# Nanobody mutations against a Bacteroidota thermonuclease

The target was a thermonuclease from Bacteroidota: MIYKTFLIFLFPIIIFSQSKSYKVIGVKDGDTVEILMDGKPQVVRLSHIDCPEKKQPFGNNAKQFVSDVCFGRKVKLSTGWKKDRNKRLLAEIILSNGKNLNKELVKNGLAWHFKRYSKDNSYDDLEKQAKKLELGLWKDKNPVAPWEWRKSRKKTSHRSVSTSNK

The starting nanobody, numbered sequentially along its chain, was: EVQLVESGGGLVQPGRSLTLSCAASGFSVRFNPMGWYRQAPGKQRELVAAITYAGTGYADSVKGRFTISRDNAKNSIYLQMNSLRPEDTALYYCARIESFSGPSSAGYWGQGTQVTVSS

Structure prediction before any mutation:
């Protein structure tokens, strides 16, 4: 009497969270984009970094770089999906070539490491090297940080209603 | 497949000039930080010039003498080396810059082109 024992291998389905990708449908500035998420526009604020403001030196360069590398393309989000009080997703963006957009901006001298909101040393190291080589915004020996630029613009434009909040 | 082909090296006298070329394939030089590195005998490979979307940068040892440039249509980068000195003698590499931090970690290297500056 021969019993056939069927060993059912219960492989745990390791759901590799196949990171869902999202089309970039807008670029507001170097550190702020819109993606199509579940059929709706969702604003993403690039975490860890602060790009020059639109009117600030290199602000348009940062915006154009982001537009050139990701507008109309699918991207992934690599960090937790916290929202700020303005309903923007705080994230790192992963390009289709596997590069981290937030880090590429710092490497290119197009963004600051935003140390007030980020203690990630990899961004600090990238910023230091961009400074050492005087890349992009670091050609100015005394560049104005975007958070200082925003403060000076608010004081100067007290009578003006032109406000650009991040 | 990513490929980088350096050319233009040679033996030159001090004070003379050379232009190095690097033809890239498998990626765009426009959207990727690119660099020229050099390695002298017994020394570590060092980054001497970089070109990014936002512009160019140089190590202090070559600033004012070397100029990096890019031709997007040819998918190529160049290094104009003026006022060459004996300490510029090295094997010169073109590379895509993958990280600035830590040891030089550009993901792809060419074979290099030898520059020898000797009287």
């Amino acid at each position: 009497m021969i019993y056939k024992t069927f060993l059912i291998f219960l492989f745990p389905i390791i759901i590799f969270s196949q990171s869902k990708s999202y089309k970039v449908i807008g670029v507001k500035d170097g550190d702020t984009v819109e993606i199509l998420m579940d059929g709706k526009p969702q604003v993403v604020r690039l975490s860890h970094i602060d790009c020059p403001e639109k009117k600030q030196p290199f602000g348009n360069n940062a915006k154009q770089f982001v537009s050139d590398v990701c507008f109309g393309r699918k991207v992934k989000l690599s960090t937790g999906w916290k929202k700020d009080r303005n309903k923007r997703l705080l994230a790192e963006i992963i390009l289709s070539n596997g590069k981290n957009l937030n880090k590429e901006l710092v490497k290119n001298g197009l963004a600051w490491h935003f140390k007030r909101y980020s203690k990630d040393n990899s961004y600090d190291d990238l910023e230091k090297q961009a400074k050492k080589l005087e890349l992009g915004l670091w050609k100015d020996k005394n560049p104005v940080a975007p958070w200082e630029w925003r403060k000076s613009r608010k004081k100067t434009s007290h009578r003006s209603v032109s406000t650009s909040n991040k | 497949e990513v490929q980088l082909v350096e050319s233009g090296g040679g033996l030159v006298q001090p004070g003379r000039s050379l232009t190095l070329s690097c033809a890239a394939s498998g990626f765009s030089v426009r959207f990727n930080p690119m660099g020229w590195y050099r390695q002298a005998p017994g020394k570590q490979r060092e980054l001497v010039a970089a070109i990014t979307y936002a512009g160019t940068g140089y190590a202090d040892s070559v600033k004012g003498r070397f100029t990096i440039s890019r031709d997007n249509a040819k998918n190529s980068i160049y290094l104009q080396m003026n006022s060459l000195r004996p300490e510029d003698t090295a094997l010169y590499y073109c590379a895509r810059i993958e990280s600035f931090s830590g040891p030089s970690s550009a993901g792809y290297w060419g074979q290099g082109t030898q520059v020898t500056v000797s009287s």

All structures and outcomes here were computed, with no binding measurements behind them.

## 1. p.Thr52Val

With p.Thr52Val in CDR2, predicted affinity rose sharply. The starting nanobody could not be placed reliably on the target, whereas this mutant docked with Val52 against target Asn108 and Leu135. Valine has nearly the shape of threonine but carries a methyl in place of the hydroxyl, which probably suited the nonpolar leucine better. This mutant became the baseline.

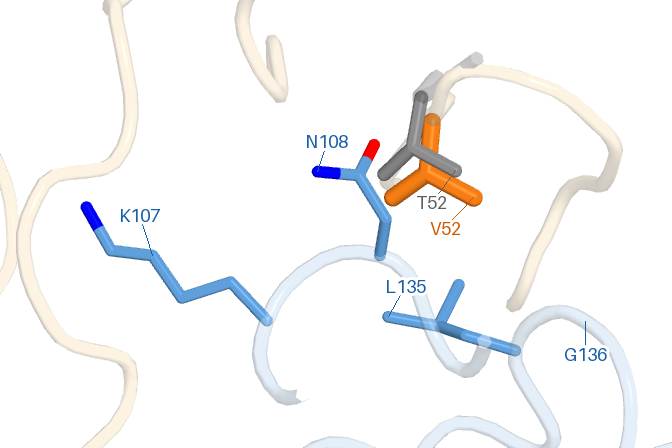
The p.Thr52Val site, with the old side chain in gray, the new one in orange, and target residues including Asn108 and Leu135 in blue. Here and below, any dashes link polar atoms that lie close in one sampled model; the text counts only contacts that most of the models share.

## 2. p.Asn32Ser/p.Val52Thr

The double mutant p.Asn32Ser/p.Val52Thr underperformed the baseline badly in silico. In CDR1, Ser32 only grazed target Lys99, as Asn32 had. Thr52 still met target Asn108 and Leu135, while contact with target Leu110 passed from binder Tyr53 to Ala54. Restoring the hydroxyl at position 52 was a plausible cause given the first mutant, but the serine could also have contributed. Neither mutation was kept.

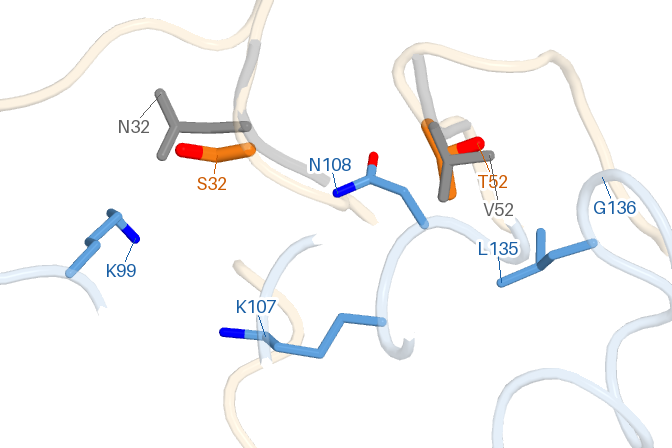
The p.Asn32Ser/p.Val52Thr sites with target Lys99, Lys107, Asn108 and Leu135.

## 3. p.Pro33His

In CDR1, p.Pro33His was computed to be highly unfavorable. Pro33 had rested against target Lys107, and with histidine there was no dependable binding mode. Proline is compact and restricts the backbone, so the mutation may have loosened the loop or crowded the interface. Pro33 stayed.

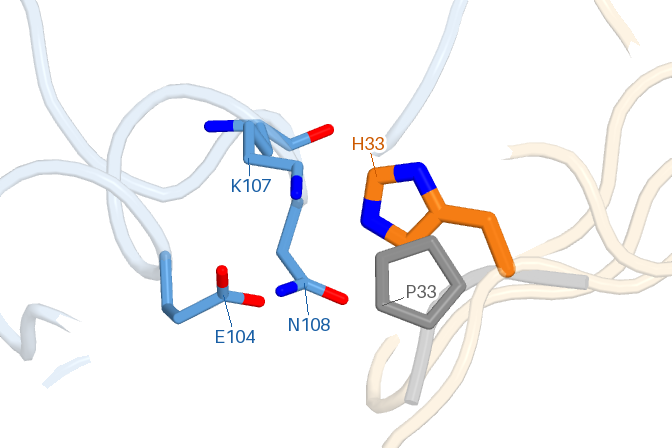
The p.Pro33His site beside target Glu104, Lys107 and Asn108.

## 4. p.Val52Ile

The p.Val52Ile mutant was expected to be a much weaker binder than the baseline. Where valine had fitted against target Asn108 and Leu135, isoleucine left the complex poorly defined. It is also hydrophobic and branched, and only one methylene larger, which suggested that this spot had very little spare room. Valine was retained.

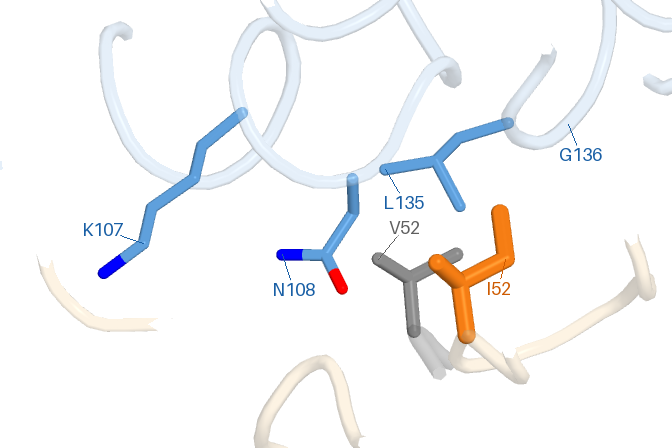
A close-up of p.Val52Ile with target Asn108, Leu135 and Gly136.

## 5. p.Glu98Asp

Predicted affinity fell with p.Glu98Asp in CDR3, clearly though not drastically. Glu98 had formed salt bridges with target Lys99 and Lys107. Asp98 kept the first, along with a backbone hydrogen bond to Lys107, but lost the second, presumably because its shorter side chain could not reach both lysines. Binder Asn32 gained a hydrogen bond to target Lys99, apparently too little compensation, and the baseline kept Glu98.

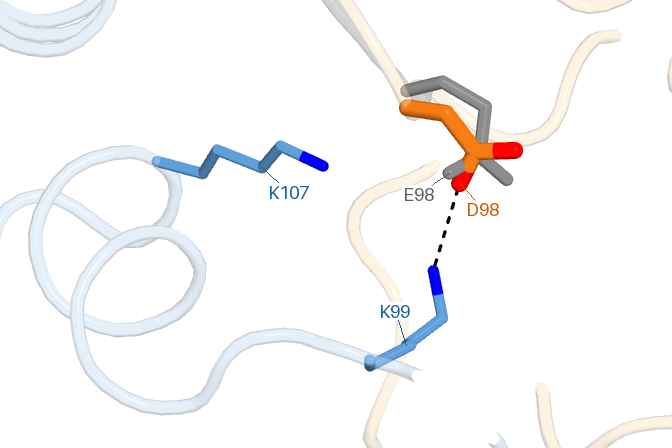
The p.Glu98Asp site with target Lys99 and Lys107.

## 6. p.Asn32His

The mutation p.Asn32His was predicted to destabilize the complex severely and was dropped. Asn32 had made only a glancing contact with target Lys99, yet the mutant had no convincing docked position. That small contact did not explain so large an effect, although the bulkier ring may have been hard to accommodate.

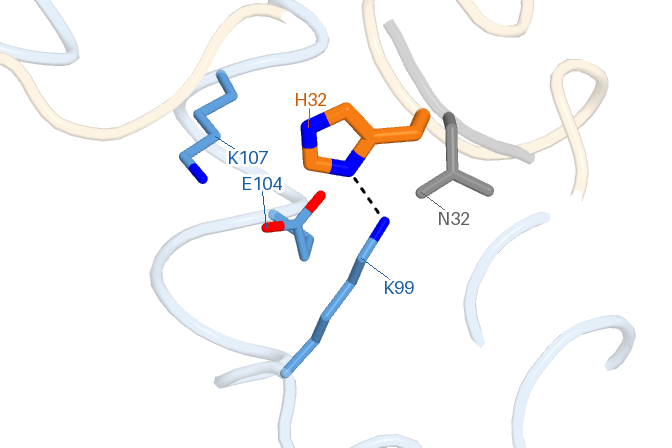
A view of p.Asn32His near target Lys99, Glu104 and Lys107.

## 7. p.Phe100His

Introducing p.Phe100His in CDR3 made predicted affinity fall steeply. Phe100 had lain against target Lys107, Gln129, Leu133 and Leu135, whereas His100 merely brushed target Asp125. Binder Tyr53 also lost its contact with target Leu110. The leucines and the aliphatic part of the lysine offered a greasy surface, probably a poor match for the smaller, more polar imidazole. Phe100 remained.

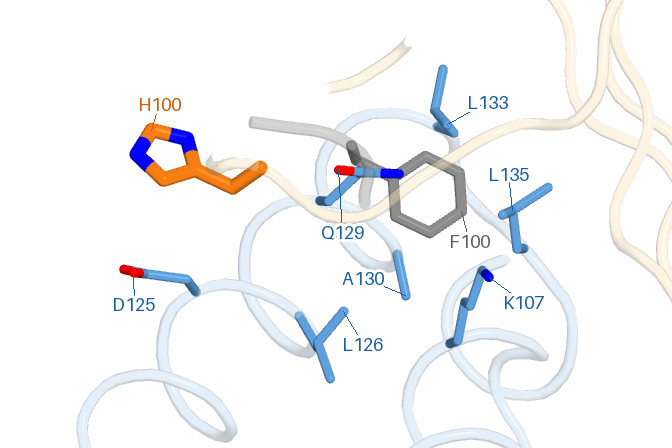
The p.Phe100His site with target Lys107, Asp125, Gln129, Leu133 and Leu135.

## 8. p.Phe31Trp/p.Ile97Gln

Together, p.Phe31Trp/p.Ile97Gln were computed to be strongly unfavorable. In the baseline, Phe31 of CDR1 sat against target Asp68 and Val69, and Ile97 of CDR3 lightly touched target Lys107. The mutant could not be docked with any certainty. Either the larger ring or the new polar side chain might have been responsible, and both were discarded.

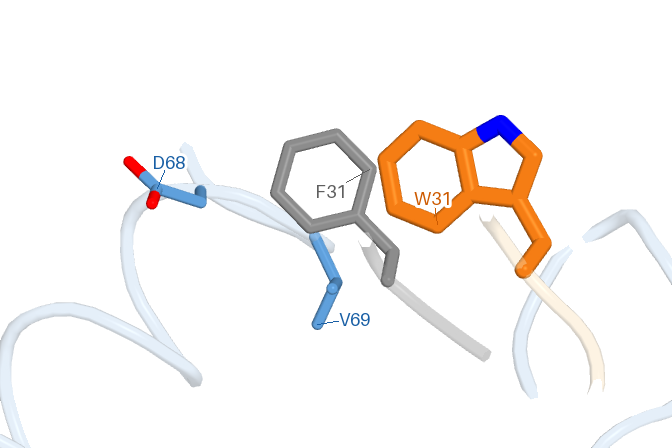
The p.Phe31Trp mutation beside target Asp68 and Val69.

## 9. p.Ser101Gly/p.Gly107Ile

The CDR3 pair p.Ser101Gly/p.Gly107Ile underperformed by a wide margin in silico. Neither binder residue had made a lasting target contact, so direct interactions did not account for the loss of a well-defined complex. Adding one glycine and removing another may have changed the loop's preferred shape, though the two effects could not be separated. The baseline was unchanged.

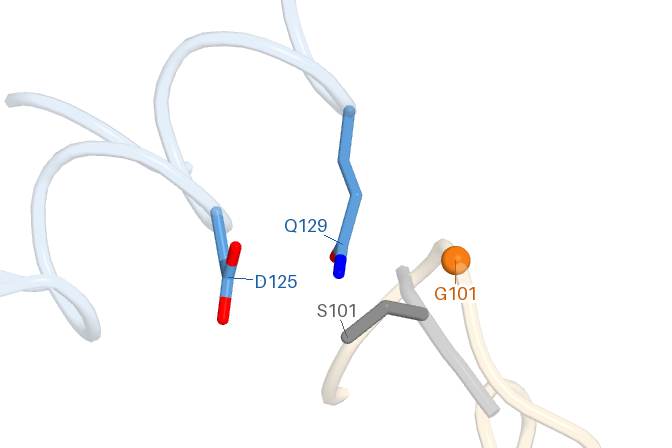
The p.Ser101Gly mutation with target Asp125 and Gln129.

## 10. p.Val52Tyr

A far weaker binder was expected from p.Val52Tyr. The valine's packing against target Asn108 and Leu135 gave way to an uncertain placement of the whole nanobody. Taken with threonine and isoleucine, this suggested that position 52 needed a side chain both small and nonpolar. Val52 again stayed.

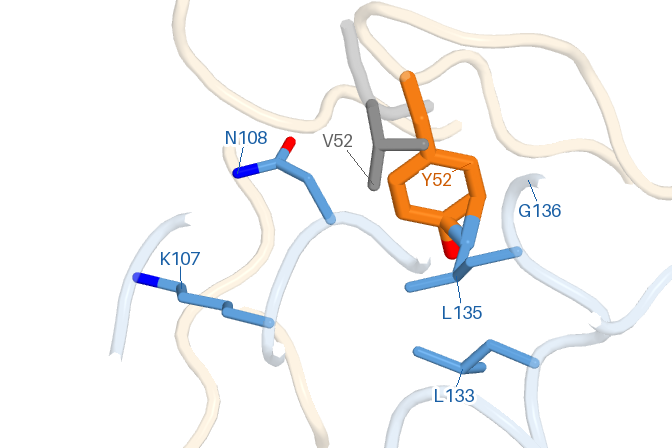
A close-up of p.Val52Tyr with target Asn108, Leu133 and Leu135.

## 11. p.Tyr53Leu

In CDR2, p.Tyr53Leu was predicted to destabilize the complex greatly. Tyr53 had packed against target Gln64, Phe65 and Leu110, hydrogen-bonded to target Asp68, and made a backbone hydrogen bond to target Asn108. No reliable arrangement emerged with leucine. It lacks both the flat ring and the hydroxyl, so hydrophobicity alone seemed insufficient, and the tyrosine was kept.

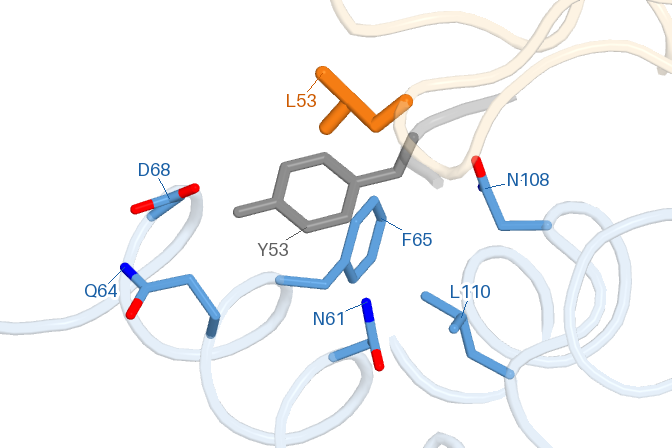
The p.Tyr53Leu site among target Gln64, Phe65, Asp68, Asn108 and Leu110.

## 12. p.Gly55Asn

Predicted affinity fell heavily with p.Gly55Asn, which was not carried forward. Gly55 had no persistent partner on the target, and the mutant had no settled binding mode, so the contacts offered no explanation. Glycine may have allowed a tight CDR2 turn or a close approach that a side chain obstructed.

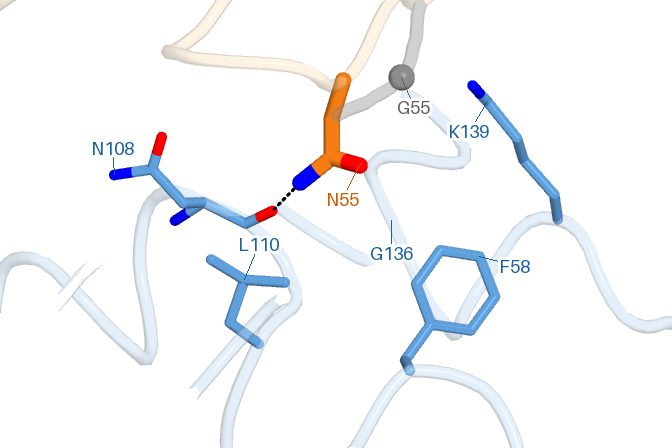
A view of p.Gly55Asn with target Phe58, Asn108, Leu110 and Lys139.

## 13. p.Phe100Asp

The mutation p.Phe100Asp was computed to be very unfavorable. It removed the ring that had covered target Lys107, Gln129, Leu133 and Leu135, and the nanobody no longer docked convincingly. Despite the nearby lysine, a short carboxylate would probably be costly to bury beside leucines. As with histidine, the result pointed to a need for nonpolar bulk, and Phe100 was retained.

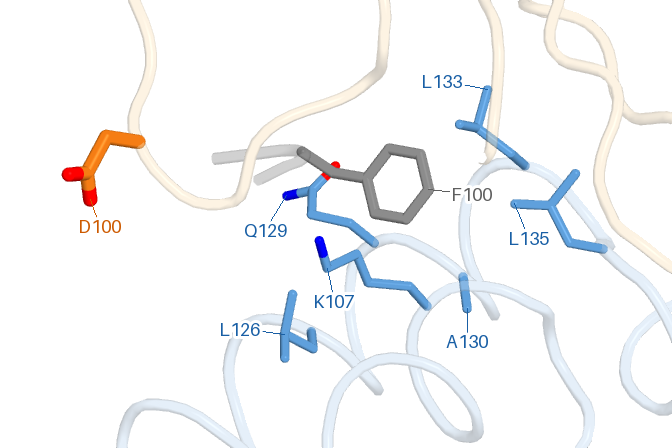
The p.Phe100Asp mutant laid onto the baseline's pose, with target Lys107, Gln129, Leu133 and Leu135.

## 14. p.Ala54Gly

In silico, p.Ala54Gly greatly underperformed the baseline. Ala54 had touched target Asn61, while glycine held no consistent contact. The salt bridge from binder Arg30 to target Asp68 also disappeared, as did the packing of binder Tyr53 against target Leu110. Losing the methyl may have both removed a contact and made CDR2 more flexible, shifting the wider interface. Alanine stayed.

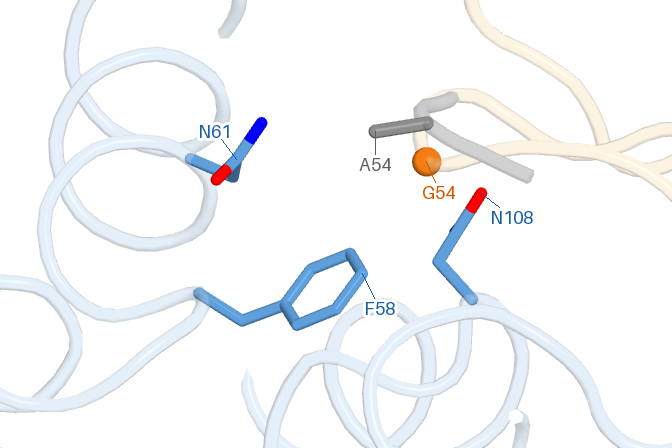
The p.Ala54Gly site with target Phe58, Asn61 and Asn108.

## 15. p.Ser28Thr/p.Phe31Thr

With p.Ser28Thr/p.Phe31Thr in CDR1, predicted affinity rose by a large margin. Position 28 had no stable target contact before or after. Thr31 kept the packing against target Val69 but gave up that against Asp68, and binder Asn32 gained a hydrogen bond to target Lys99. A smaller residue at 31 may have let the loop settle better, but neither mutation was tested alone, so the credit belonged to the pair. Both were carried forward.

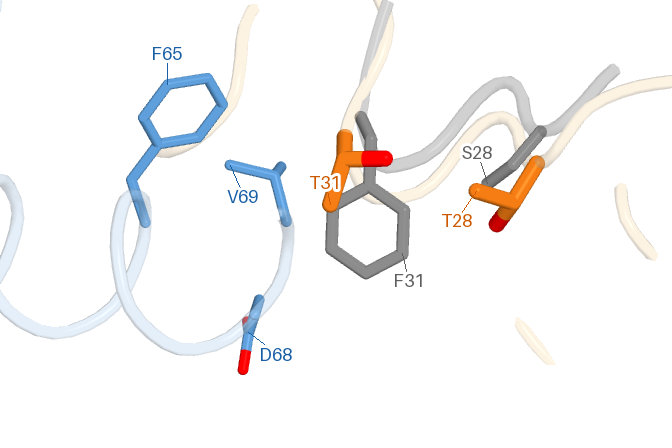
The p.Ser28Thr/p.Phe31Thr sites with target Phe65, Asp68 and Val69.

## The resulting design

The best design overall carried p.Ser28Thr/p.Phe31Thr/p.Thr52Val and was expected to be a far stronger binder than the start: EVQLVESGGGLVQPGRSLTLSCAASGFTVRTNPMGWYRQAPGKQRELVAAIVYAGTGYADSVKGRFTISRDNAKNSIYLQMNSLRPEDTALYYCARIESFSGPSSAGYWGQGTQVTVSS

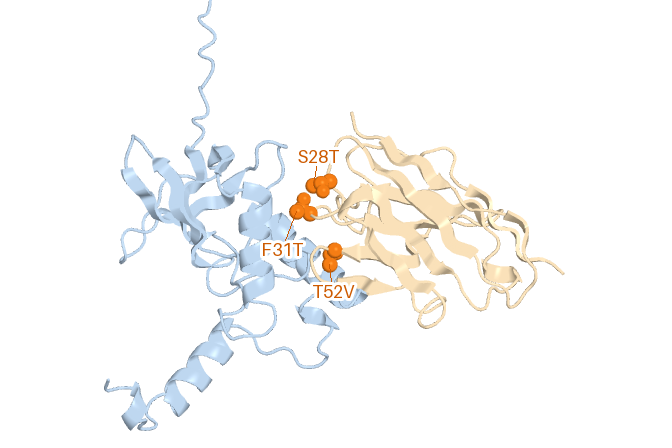
The whole final complex, with the target in pale blue, the binder in pale orange, and side chains that differ from the start as orange spheres.

## What the predictions favored

In the confidently modelled final complex, CDR2 supplied much of the packing. The predictions favored small, nonpolar Val52 against target Asn108 and Leu135, and Tyr53 for its ring against target Gln64, Phe65 and Leu110 and its hydrogen bond to target Asp68. They also preferred Ala54, against target Asn61, and Gly55 to the replacements tried.

In CDR3, they favored a hydrophobic ring at 100, finally resting on target Lys107, Gln129 and Leu133, and glutamate over aspartate at 98. Glu98 ended with its salt bridge to target Lys99 and backbone hydrogen bond to target Lys107, so bridging both lysines did not appear essential.

In CDR1, Arg30 paired with target Asp68, Asn32 hydrogen-bonded to target Lys99, and Pro33 lay against target Lys107, with threonines at 28 and 31 favored as a pair. Across the binder, the predictions argued against extra bulk or polarity at 52, polar or charged residues at 100, leucine at 53, histidine at 32 or 33, and adding or removing glycine at 54 and 55.